Designing an antibody against an IclR-type helix-turn-helix protein

How does an antibody grip a surface that sets greasy helix side chains beside an exposed strand, with charges of both signs along it? That is the problem posed by our target, an HTH iclR-type domain-containing protein from candidate division MSBL1. Every structure and binding outcome here is predicted, and none is measured.

Here is the target: MDKVIDEVLGPLADDYSIRILAATRDDGKTVRKLSRELDIPIATCYRRVKELVDANLLEVVDKKLTQEGKRATVLRTNVSFLQVSFEFEDRELKISIEPSEE

And here is our starting antibody Fv: VH: QVQLQESGPGLVKPSETLSVTCTVSGGSISFRWYGWGWIRQPPGKGLEWIGSITLIVGPNYNPSLKSRVTISVDTSKNQFSLKLSSVTAADTAVYYCARGNFIITIRDNIDVLIYFNHWGQGTLVTVSS VL: DIQMTQSPSTLSASVGDSVTITCRASQSISDLLAWYQQKPGKAPKLLIYKASTLQSGVPSRFSGSGSGTEFTLTISSLQPDDFATYYCQQYYDSTTTFGQGTKLEIK

Backbone model:
Amino acid sequence: MDKVIDEVLGPLADDYSIRILAATRDDGKTVRKLSRELDIPIATCYRRVKELVDANLLEVVDKKLTQEGKRATVLRTNVSFLQVSFEFEDRELKISIEPSEE
Amino acid sequence: QVQLQESGPGLVKPSETLSVTCTVSGGSISFRWYGWGWIRQPPGKGLEWIGSITLIVGPNYNPSLKSRVTISVDTSKNQFSLKLSSVTAADTAVYYCARGNFIITIRDNIDVLIYFNHWGQGTLVTVSS
Amino acid sequence: DIQMTQSPSTLSASVGDSVTITCRASQSISDLLAWYQQKPGKAPKLLIYKASTLQSGVPSRFSGSGSGTEFTLTISSLQPDDFATYYCQQYYDSTTTFGQGTKLEIK
């Protein structure tokens, strides 16, 4: 129970992680772009992105050359639907995650 | 696209162990957010769920079969397998592997609520002397 | 164990008809029900999940309804390709069960 809750709900309970997933739904983005657009400190953004990739909620879809000539990883969410609900009468937590199909 | 292909022995003698393997291509079995199931269909009869497995929660088995069933995953081969021990003629069926989407519910226990949107073609296993 | 009972066992209809297949659960399963189509010699194909949500690529002439213990699959304007066996499946807990099937035959 505890391990499953941590691995599933941990990323979902974090504001930065949710905003990263939402921002990468349509277009892949680099960590630097996410940090700027979402106003997330760069070191924190790298850490959250790594956690989301490890959880299969975010995937690397490309590598692009920056204007500085470095290779930057482009990330996009792996999910098309995510819902967490708590039913008070039954004390039931439901977690629905639908992967993106291509 | 994901493709699932069963491979099995065709014929198994009574009291032995039935073993079927599902090979997954066009997708990774290591991906956390899909579940993997075994469903069987005796000739001319309906569908019976045998069990399912997810990486997050592990296996769930049909209570009527659970004492005889093991489902396992081999990530290095991108496969998952069914073993059914002590078979009888009643275990003669087409065996399907399938991939599904699932919901996790947490009340007293952790439950995995799964439905199957990709299926293999099925393989017939006959239990006969 | 949640038992799923389909009715009718066999249904005859003509191209162009509308038909309804019923599935009853032995206890409430909320809306956690799926419908499958199976043709002879083929694997089942998912049509509907969550009682009424169409799987991607399924024609809109298929619709599902129901909640609790009573569910229906409706096929409007039957096509030749729709003559098959249909199964419901409950996924209300970790132990999923299928209905016994309804065979839809050409009249």

We number sequentially along each chain. H: and L: mark the antibody's heavy and light chains, and target residues have no prefix. At the outset, CDR-H3 runs along the target strand, making backbone hydrogen bonds to Leu93 and Ile95. In CDR-H1, H:Trp33 sits among Val8, Asn56, Leu57 and Ile97, while H:Arg32 pairs with Glu7. Each mutant is built on, and compared with, the best design so far, which we call the baseline.

1. In simulations of the complex, H:I110P/L:L32E is predicted to bind more favorably than the baseline. In CDR-H3, proline keeps isoleucine's contacts with Met1 and Val4. In CDR-L1, glutamate forms a salt bridge to Lys94, which leucine only grazes, although elsewhere H:Arg32 loses its bridge to Glu7. A polar partner for lysine or a stiffer loop could explain the gain. We carry both mutations forward.

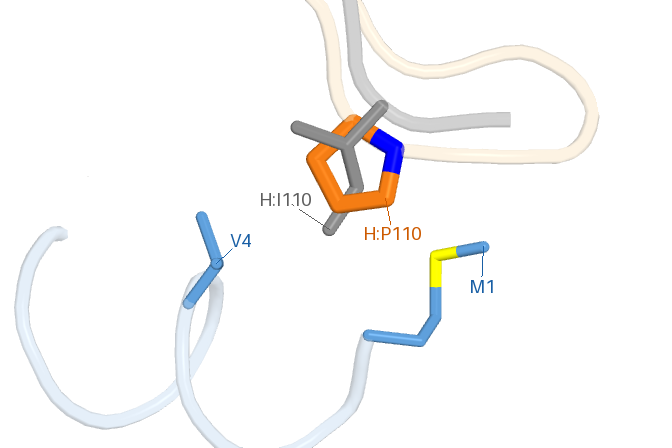
H:I110P beside Met1 and Val4, with the old side chain gray, the new one orange and target residues blue. Only one of the repeated predictions is pictured each time, with dashes for its possible hydrogen bonds; the text counts only contacts that most of the models share.

2. Applied to the baseline, H:F102I is predicted to favor binding. Phenylalanine at this CDR-H3 position only brushes Ile95 and Ile97. With isoleucine, the backbone hydrogen-bonds to that of Ile97, and the Glu7 salt bridge also returns. Beta-branched residues favor extended backbones, which may help lengthen the strand pairing. We keep this mutation.

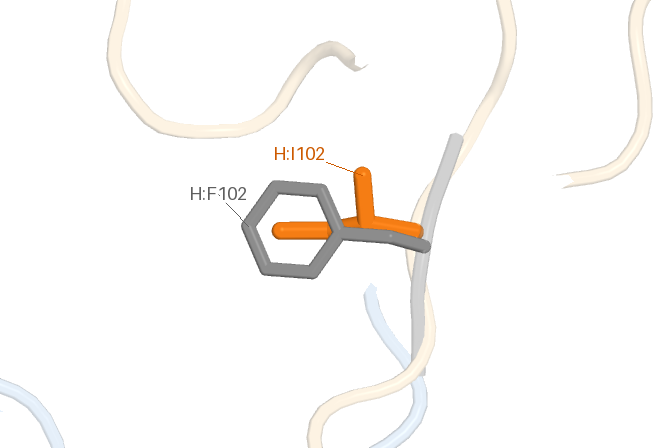
A close view of H:F102I.

3. Should the binder carry H:W33L/H:I103T, its affinity is expected to fall. Leucine still touches Asn56 and Ile97, but loses tryptophan's contacts with Val4, Val8 and Leu57 and its hydrogen bond to the Asn56 backbone. H:Thr103 stays against Lys94 and Ser96 and adds a hydrogen bond to the serine, so the lost ring is the likelier cause.

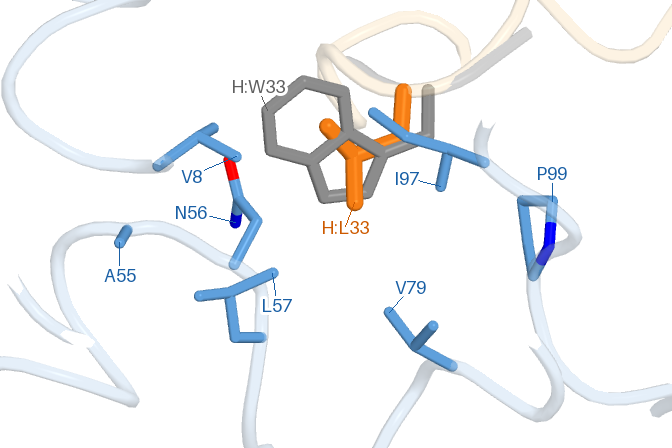
H:W33L among Val8, Asn56, Leu57 and Ile97.

4. The computed outcome of H:I106M/L:Y49W is a less stable complex. In CDR-H3, methionine retains the Ile5 contact and the backbone bond to Leu93, but no longer nestles against that leucine. In the light framework, tryptophan touches Glu98 without tyrosine's hydrogen bond. Either loss could matter.

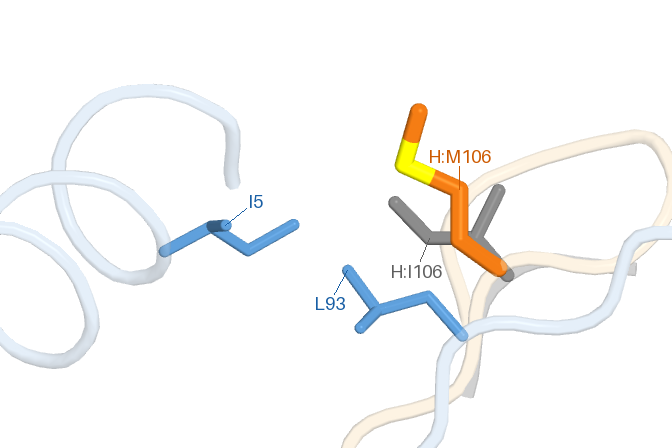
H:I106M beside Ile5 and Leu93.

5. Following H:N101Q, the target is predicted to be bound less well than by the baseline. Both amides merely skim Ile97, Glu98 and Pro99. Next door, however, H:Ile102 loses its backbone bond to Ile97, and L:Tyr49 lies less closely against Glu98. The extra methylene may act by displacing its neighbors.

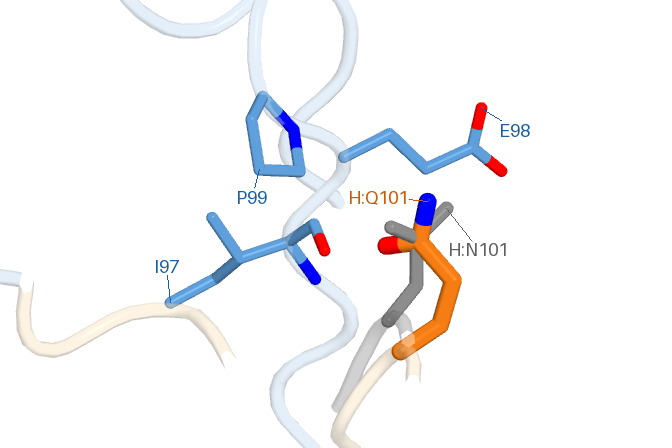
H:N101Q near Ile97, Glu98 and Pro99.

6. In simulations, H:W33S/H:R107K is predicted to bind far less favorably than the baseline. Serine gives up tryptophan's broad hydrophobic contact and its hydrogen bond, scarcely reaching the target. In CDR-H3, lysine lies against Asp90 and Glu92 but lacks arginine's salt bridge to Glu92. The vacated hydrophobic patch probably costs dearly, though we cannot separate the two mutations.

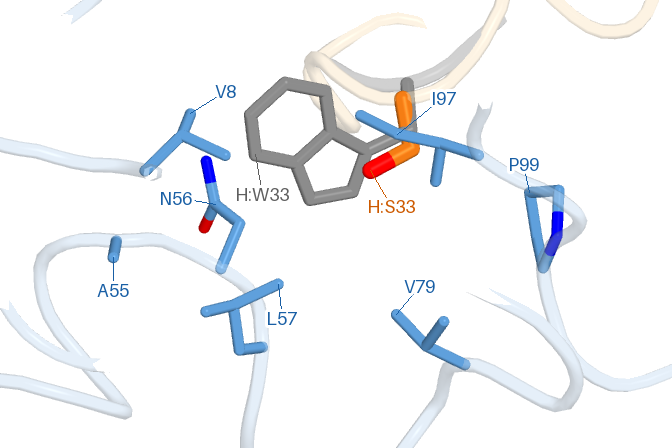
H:W33S among Val8, Asn56, Leu57 and Ile97.

7. Applied to the baseline, H:I102F/H:P110I is expected to disfavor binding. Both positions revert to their starting residues. H:Ile110 reaches Val4 as well as Met1, but with H:Phe102 the backbone bond to Ile97 disappears. That fits our reading of the second mutant, although losing proline may contribute.

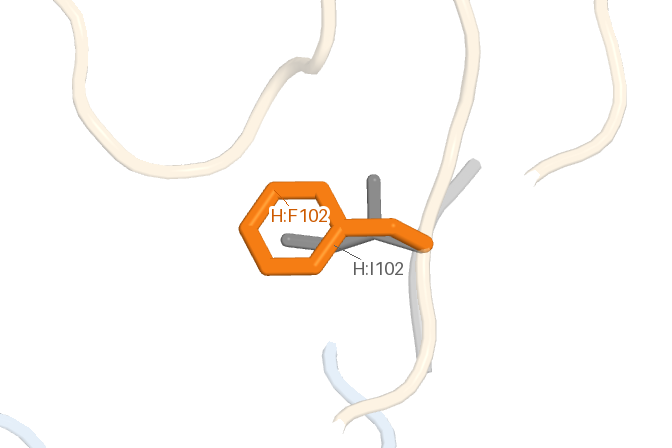
A close view of H:I102F.

8. Should the binder carry H:R32K/H:N101H, its predicted affinity falls. Lysine preserves the Glu7 salt bridge and bonds to the Asp54 backbone, but loses arginine's contact with Val4. Histidine settles closer to Glu98 and Pro99 than asparagine does, while H:Trp33 slips off Leu57. These mixed changes offer no clear explanation.

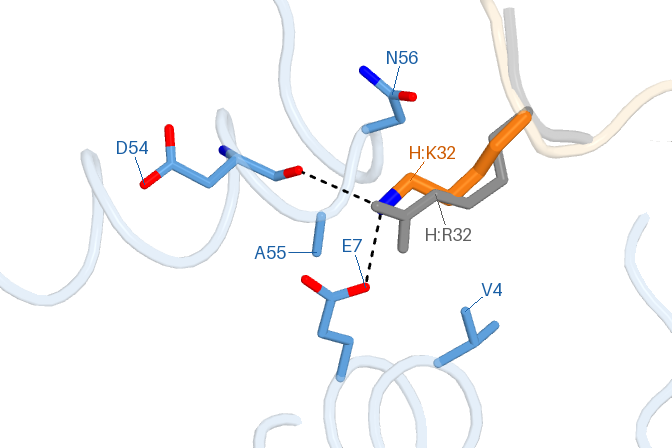
H:R32K with Val4, Glu7, Asp54 and Asn56.

9. The modelled outcome of H:I102S/L:K50F is a destabilized complex. With serine, the backbone bond to Ile97 is lost, and neighboring H:Ile103 comes away from Ser96. In CDR-L2, neither lysine nor phenylalanine makes much contact. Loosened strand pairing is thus the more plausible cause.

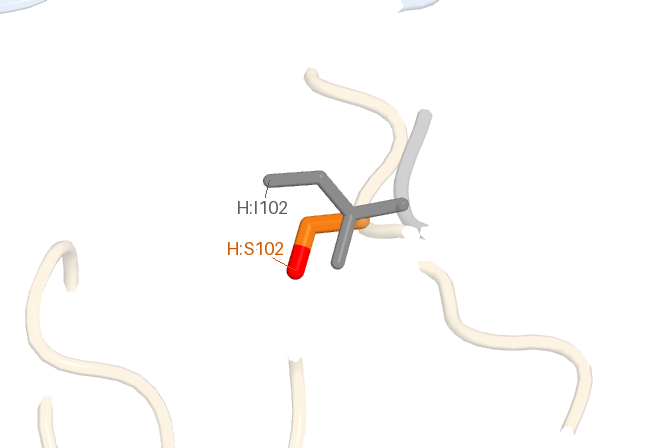
A close view of H:I102S.

10. Following H:P110Y, the target is expected to be bound less well than by the baseline. Tyrosine adds Ile5 to proline's Met1 contact, yet H:Ile104 loses Met1 and H:Arg32 loses Val4. The bulky ring, or the loss of proline's rigidity, may shift how the antibody meets this helix.

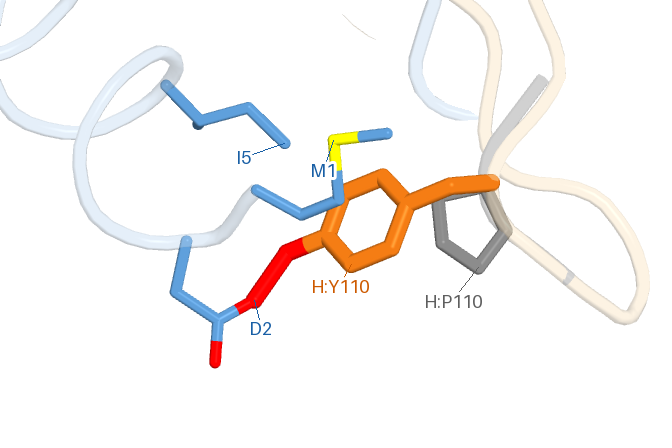
H:P110Y beside Met1, Asp2 and Ile5.

11. In simulations, L:E32Q is predicted to bind about as favorably as the baseline. The salt bridge to Lys94 becomes a hydrogen bond, suggesting that a neutral polar partner suffices here. With no clear gain, we retain glutamate.

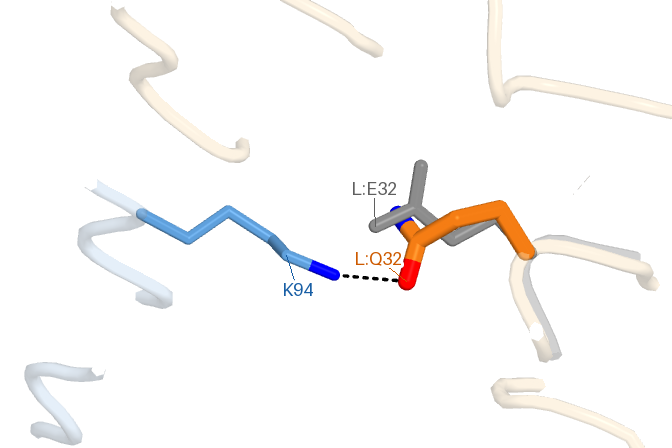
L:E32Q beside Lys94.

12. Applied to the baseline, H:I102W is predicted to disfavor binding. As with phenylalanine, the backbone bond to Ile97 is absent. H:Arg32 also loses its Glu7 salt bridge, and a new one between H:Arg99 and Glu102 apparently cannot compensate. Aromatic bulk seems ill suited to this stretch of pairing.

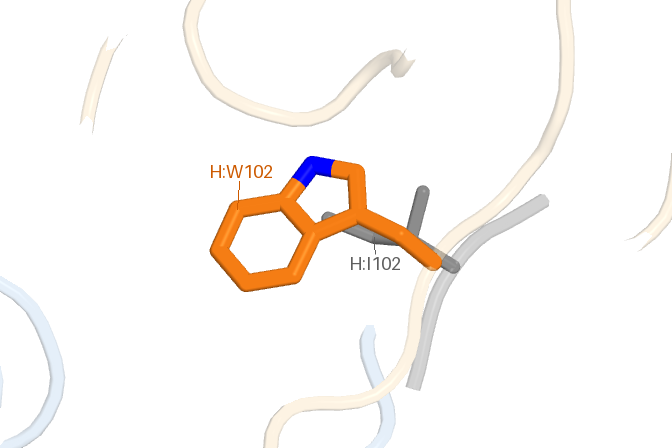
A close view of H:I102W.

13. Should the binder carry H:F31R/H:P110E, its computed affinity drops. In CDR-H1, arginine trades phenylalanine's Pro99 contact for a salt bridge to Glu59 and hydrogen bonds to Asn78 and Ser100. H:Glu110 bonds to the backbone of Val4 and Ile5, but this position, H:Ile56 and H:Ile104 all let go of Met1. The new polar contacts may not repay the cost of shedding water and losing hydrophobic packing.

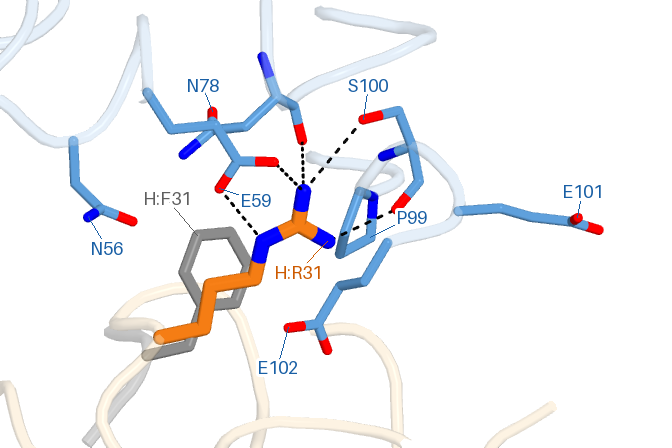
H:F31R with Glu59, Asn78, Pro99 and Ser100.

14. The predicted outcome of H:W33Y/H:T105I is a more stable complex. Tyrosine loses Val4 but still covers Val8, Asn56, Leu57 and Ile97, and bonds to the backbone of Ala55 instead of Asn56. In CDR-H3, isoleucine rests against Glu92 and Lys94, which threonine hardly reaches, and L:Asp31 gains a salt bridge to Lys94. Covering the hydrocarbon stems of these charged residues may help, but the credit belongs to the pair. Both mutations enter the baseline.

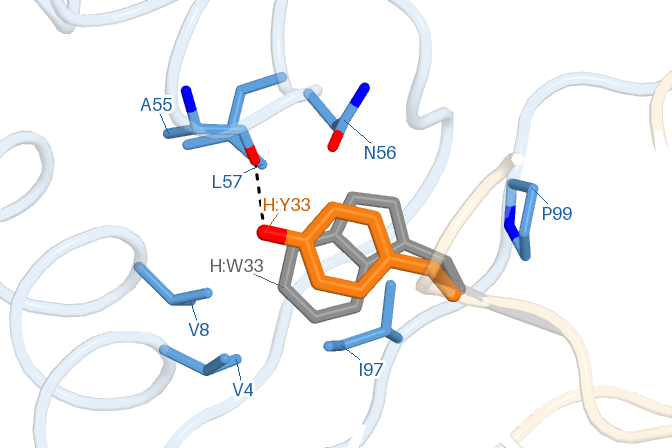
H:W33Y among Val8, Ala55, Asn56, Leu57 and Ile97.

15. Following H:R32F, the target is predicted to be bound less well than by the baseline. Phenylalanine still touches Val4 and Asn56, but cannot reproduce arginine's salt bridge to Glu7 or its hydrogen bonds to Asn56 and the Asp54 backbone. This polar spot appears to want a positively charged donor.

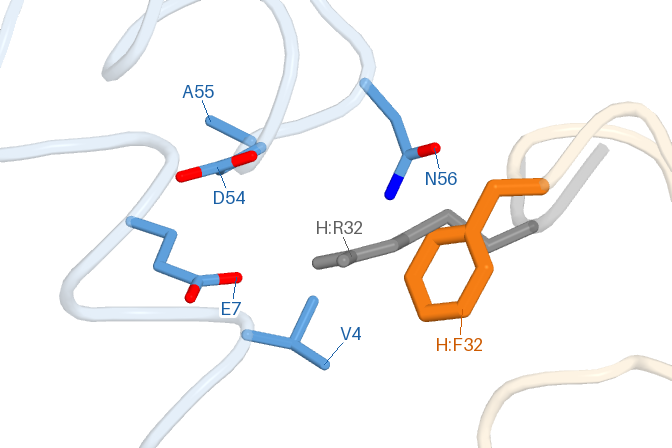
H:R32F with Val4, Glu7, Asp54 and Asn56.

16. In simulations, H:Y33W/H:P110V is predicted to bind less favorably than the baseline. Tryptophan covers the same residues as tyrosine and adds a bond to the Asn56 backbone, while valine keeps proline's Met1 contact. However, H:Ile56 and H:Ile104 lose Met1, and H:Arg32 loses Val4. The cost may lie in that looser hold on the helix, through either mutation.

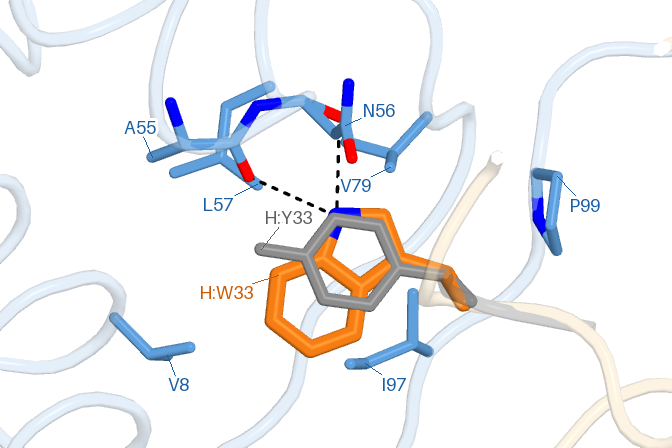
H:Y33W among Val8, Ala55, Asn56, Leu57 and Ile97.

17. Applied to the baseline, H:F31A/H:I102L is computed to disfavor binding. Alanine gives up phenylalanine's contacts with Asn56, Asn78 and Pro99, whereas leucine preserves the backbone bond to Ile97. That points toward the missing ring, although leucine is not tested alone.

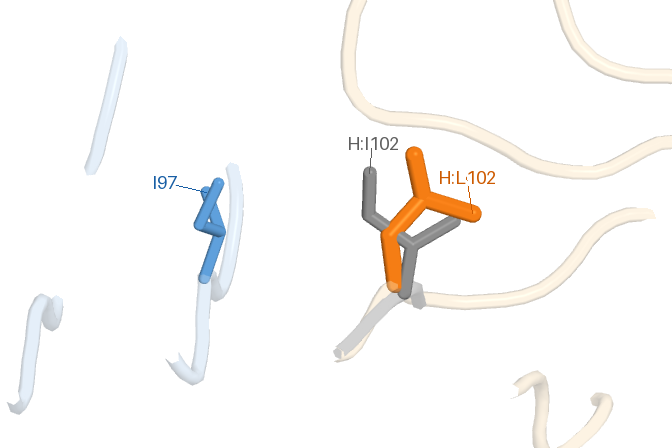
H:I102L beside Ile97.

18. Should the binder carry H:I103R, its affinity is expected to fall. Isoleucine lies across Lys94 and Ser96. Arginine gains a hydrogen bond to Ser96 but brings a positive charge close to Lys94, which loses its salt bridge with L:Asp31. Repulsion is the likely explanation.

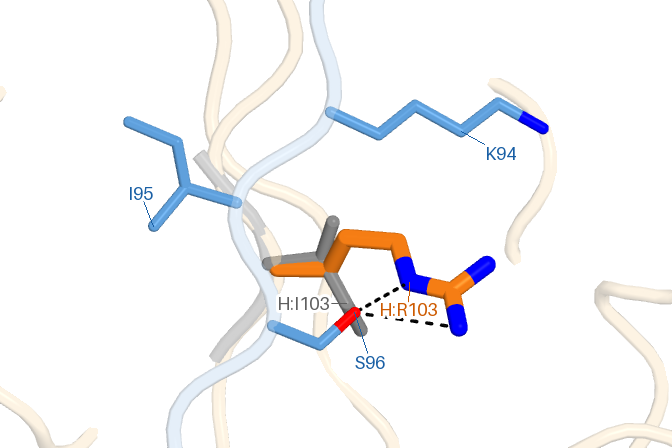
H:I103R beside Lys94, Ile95 and Ser96.

Our best design is therefore mutant 14, which carries H:W33Y/H:F102I/H:T105I/H:I110P/L:L32E. It is predicted to bind far better than the start, through a confidently modelled interface.

Here is its sequence: VH: QVQLQESGPGLVKPSETLSVTCTVSGGSISFRYYGWGWIRQPPGKGLEWIGSITLIVGPNYNPSLKSRVTISVDTSKNQFSLKLSSVTAADTAVYYCARGNIIIIIRDNPDVLIYFNHWGQGTLVTVSS VL: DIQMTQSPSTLSASVGDSVTITCRASQSISDELAWYQQKPGKAPKLLIYKASTLQSGVPSRFSGSGSGTEFTLTISSLQPDDFATYYCQQYYDSTTTFGQGTKLEIK

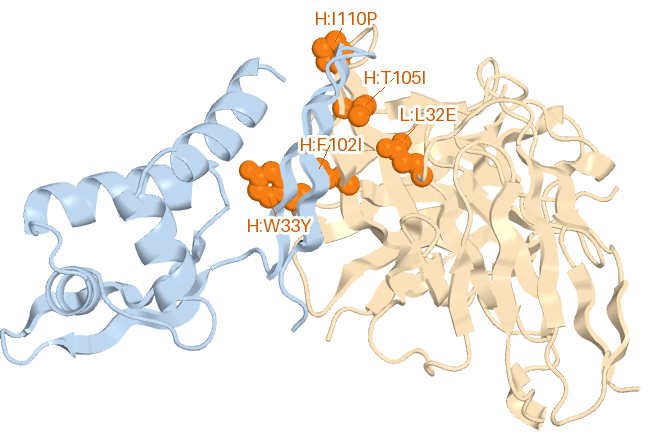
The final complex, with the target pale blue, the binder pale orange and side chains that differ from the start as orange spheres.

So what does this target want? Along its strand, the predictions favor an isoleucine-rich CDR-H3. H:Ile102, H:Ile104 and H:Ile106 pair their backbones with Ile97, Ile95 and Leu93, while H:Ile103 and H:Ile105 cover the residues between and beside them. The strand's charges take complementary partners: H:Arg107 for Glu92, and L:Asp31 and L:Glu32 for Lys94, although glutamine does about as well as that glutamate where tested.

Toward the helices, the predictions favor an aromatic hydrogen-bond donor such as H:Tyr33, the charge of H:Arg32 facing Glu7, and the ring of H:Phe31 against nearby Pro99. They also favor compact H:Pro110, with Met1 held in hydrophobic contact.

They argue against aromatics at H:102, a positive charge at H:103 and phenylalanine at H:32. Enlarging H:Asn101, replacing H:Pro110 and removing the rings at H:31 or H:33 also look unfavorable, though much of that evidence comes from paired mutations. In these models, an added polar contact seldom makes up for disturbed strand pairing or lost hydrophobic packing.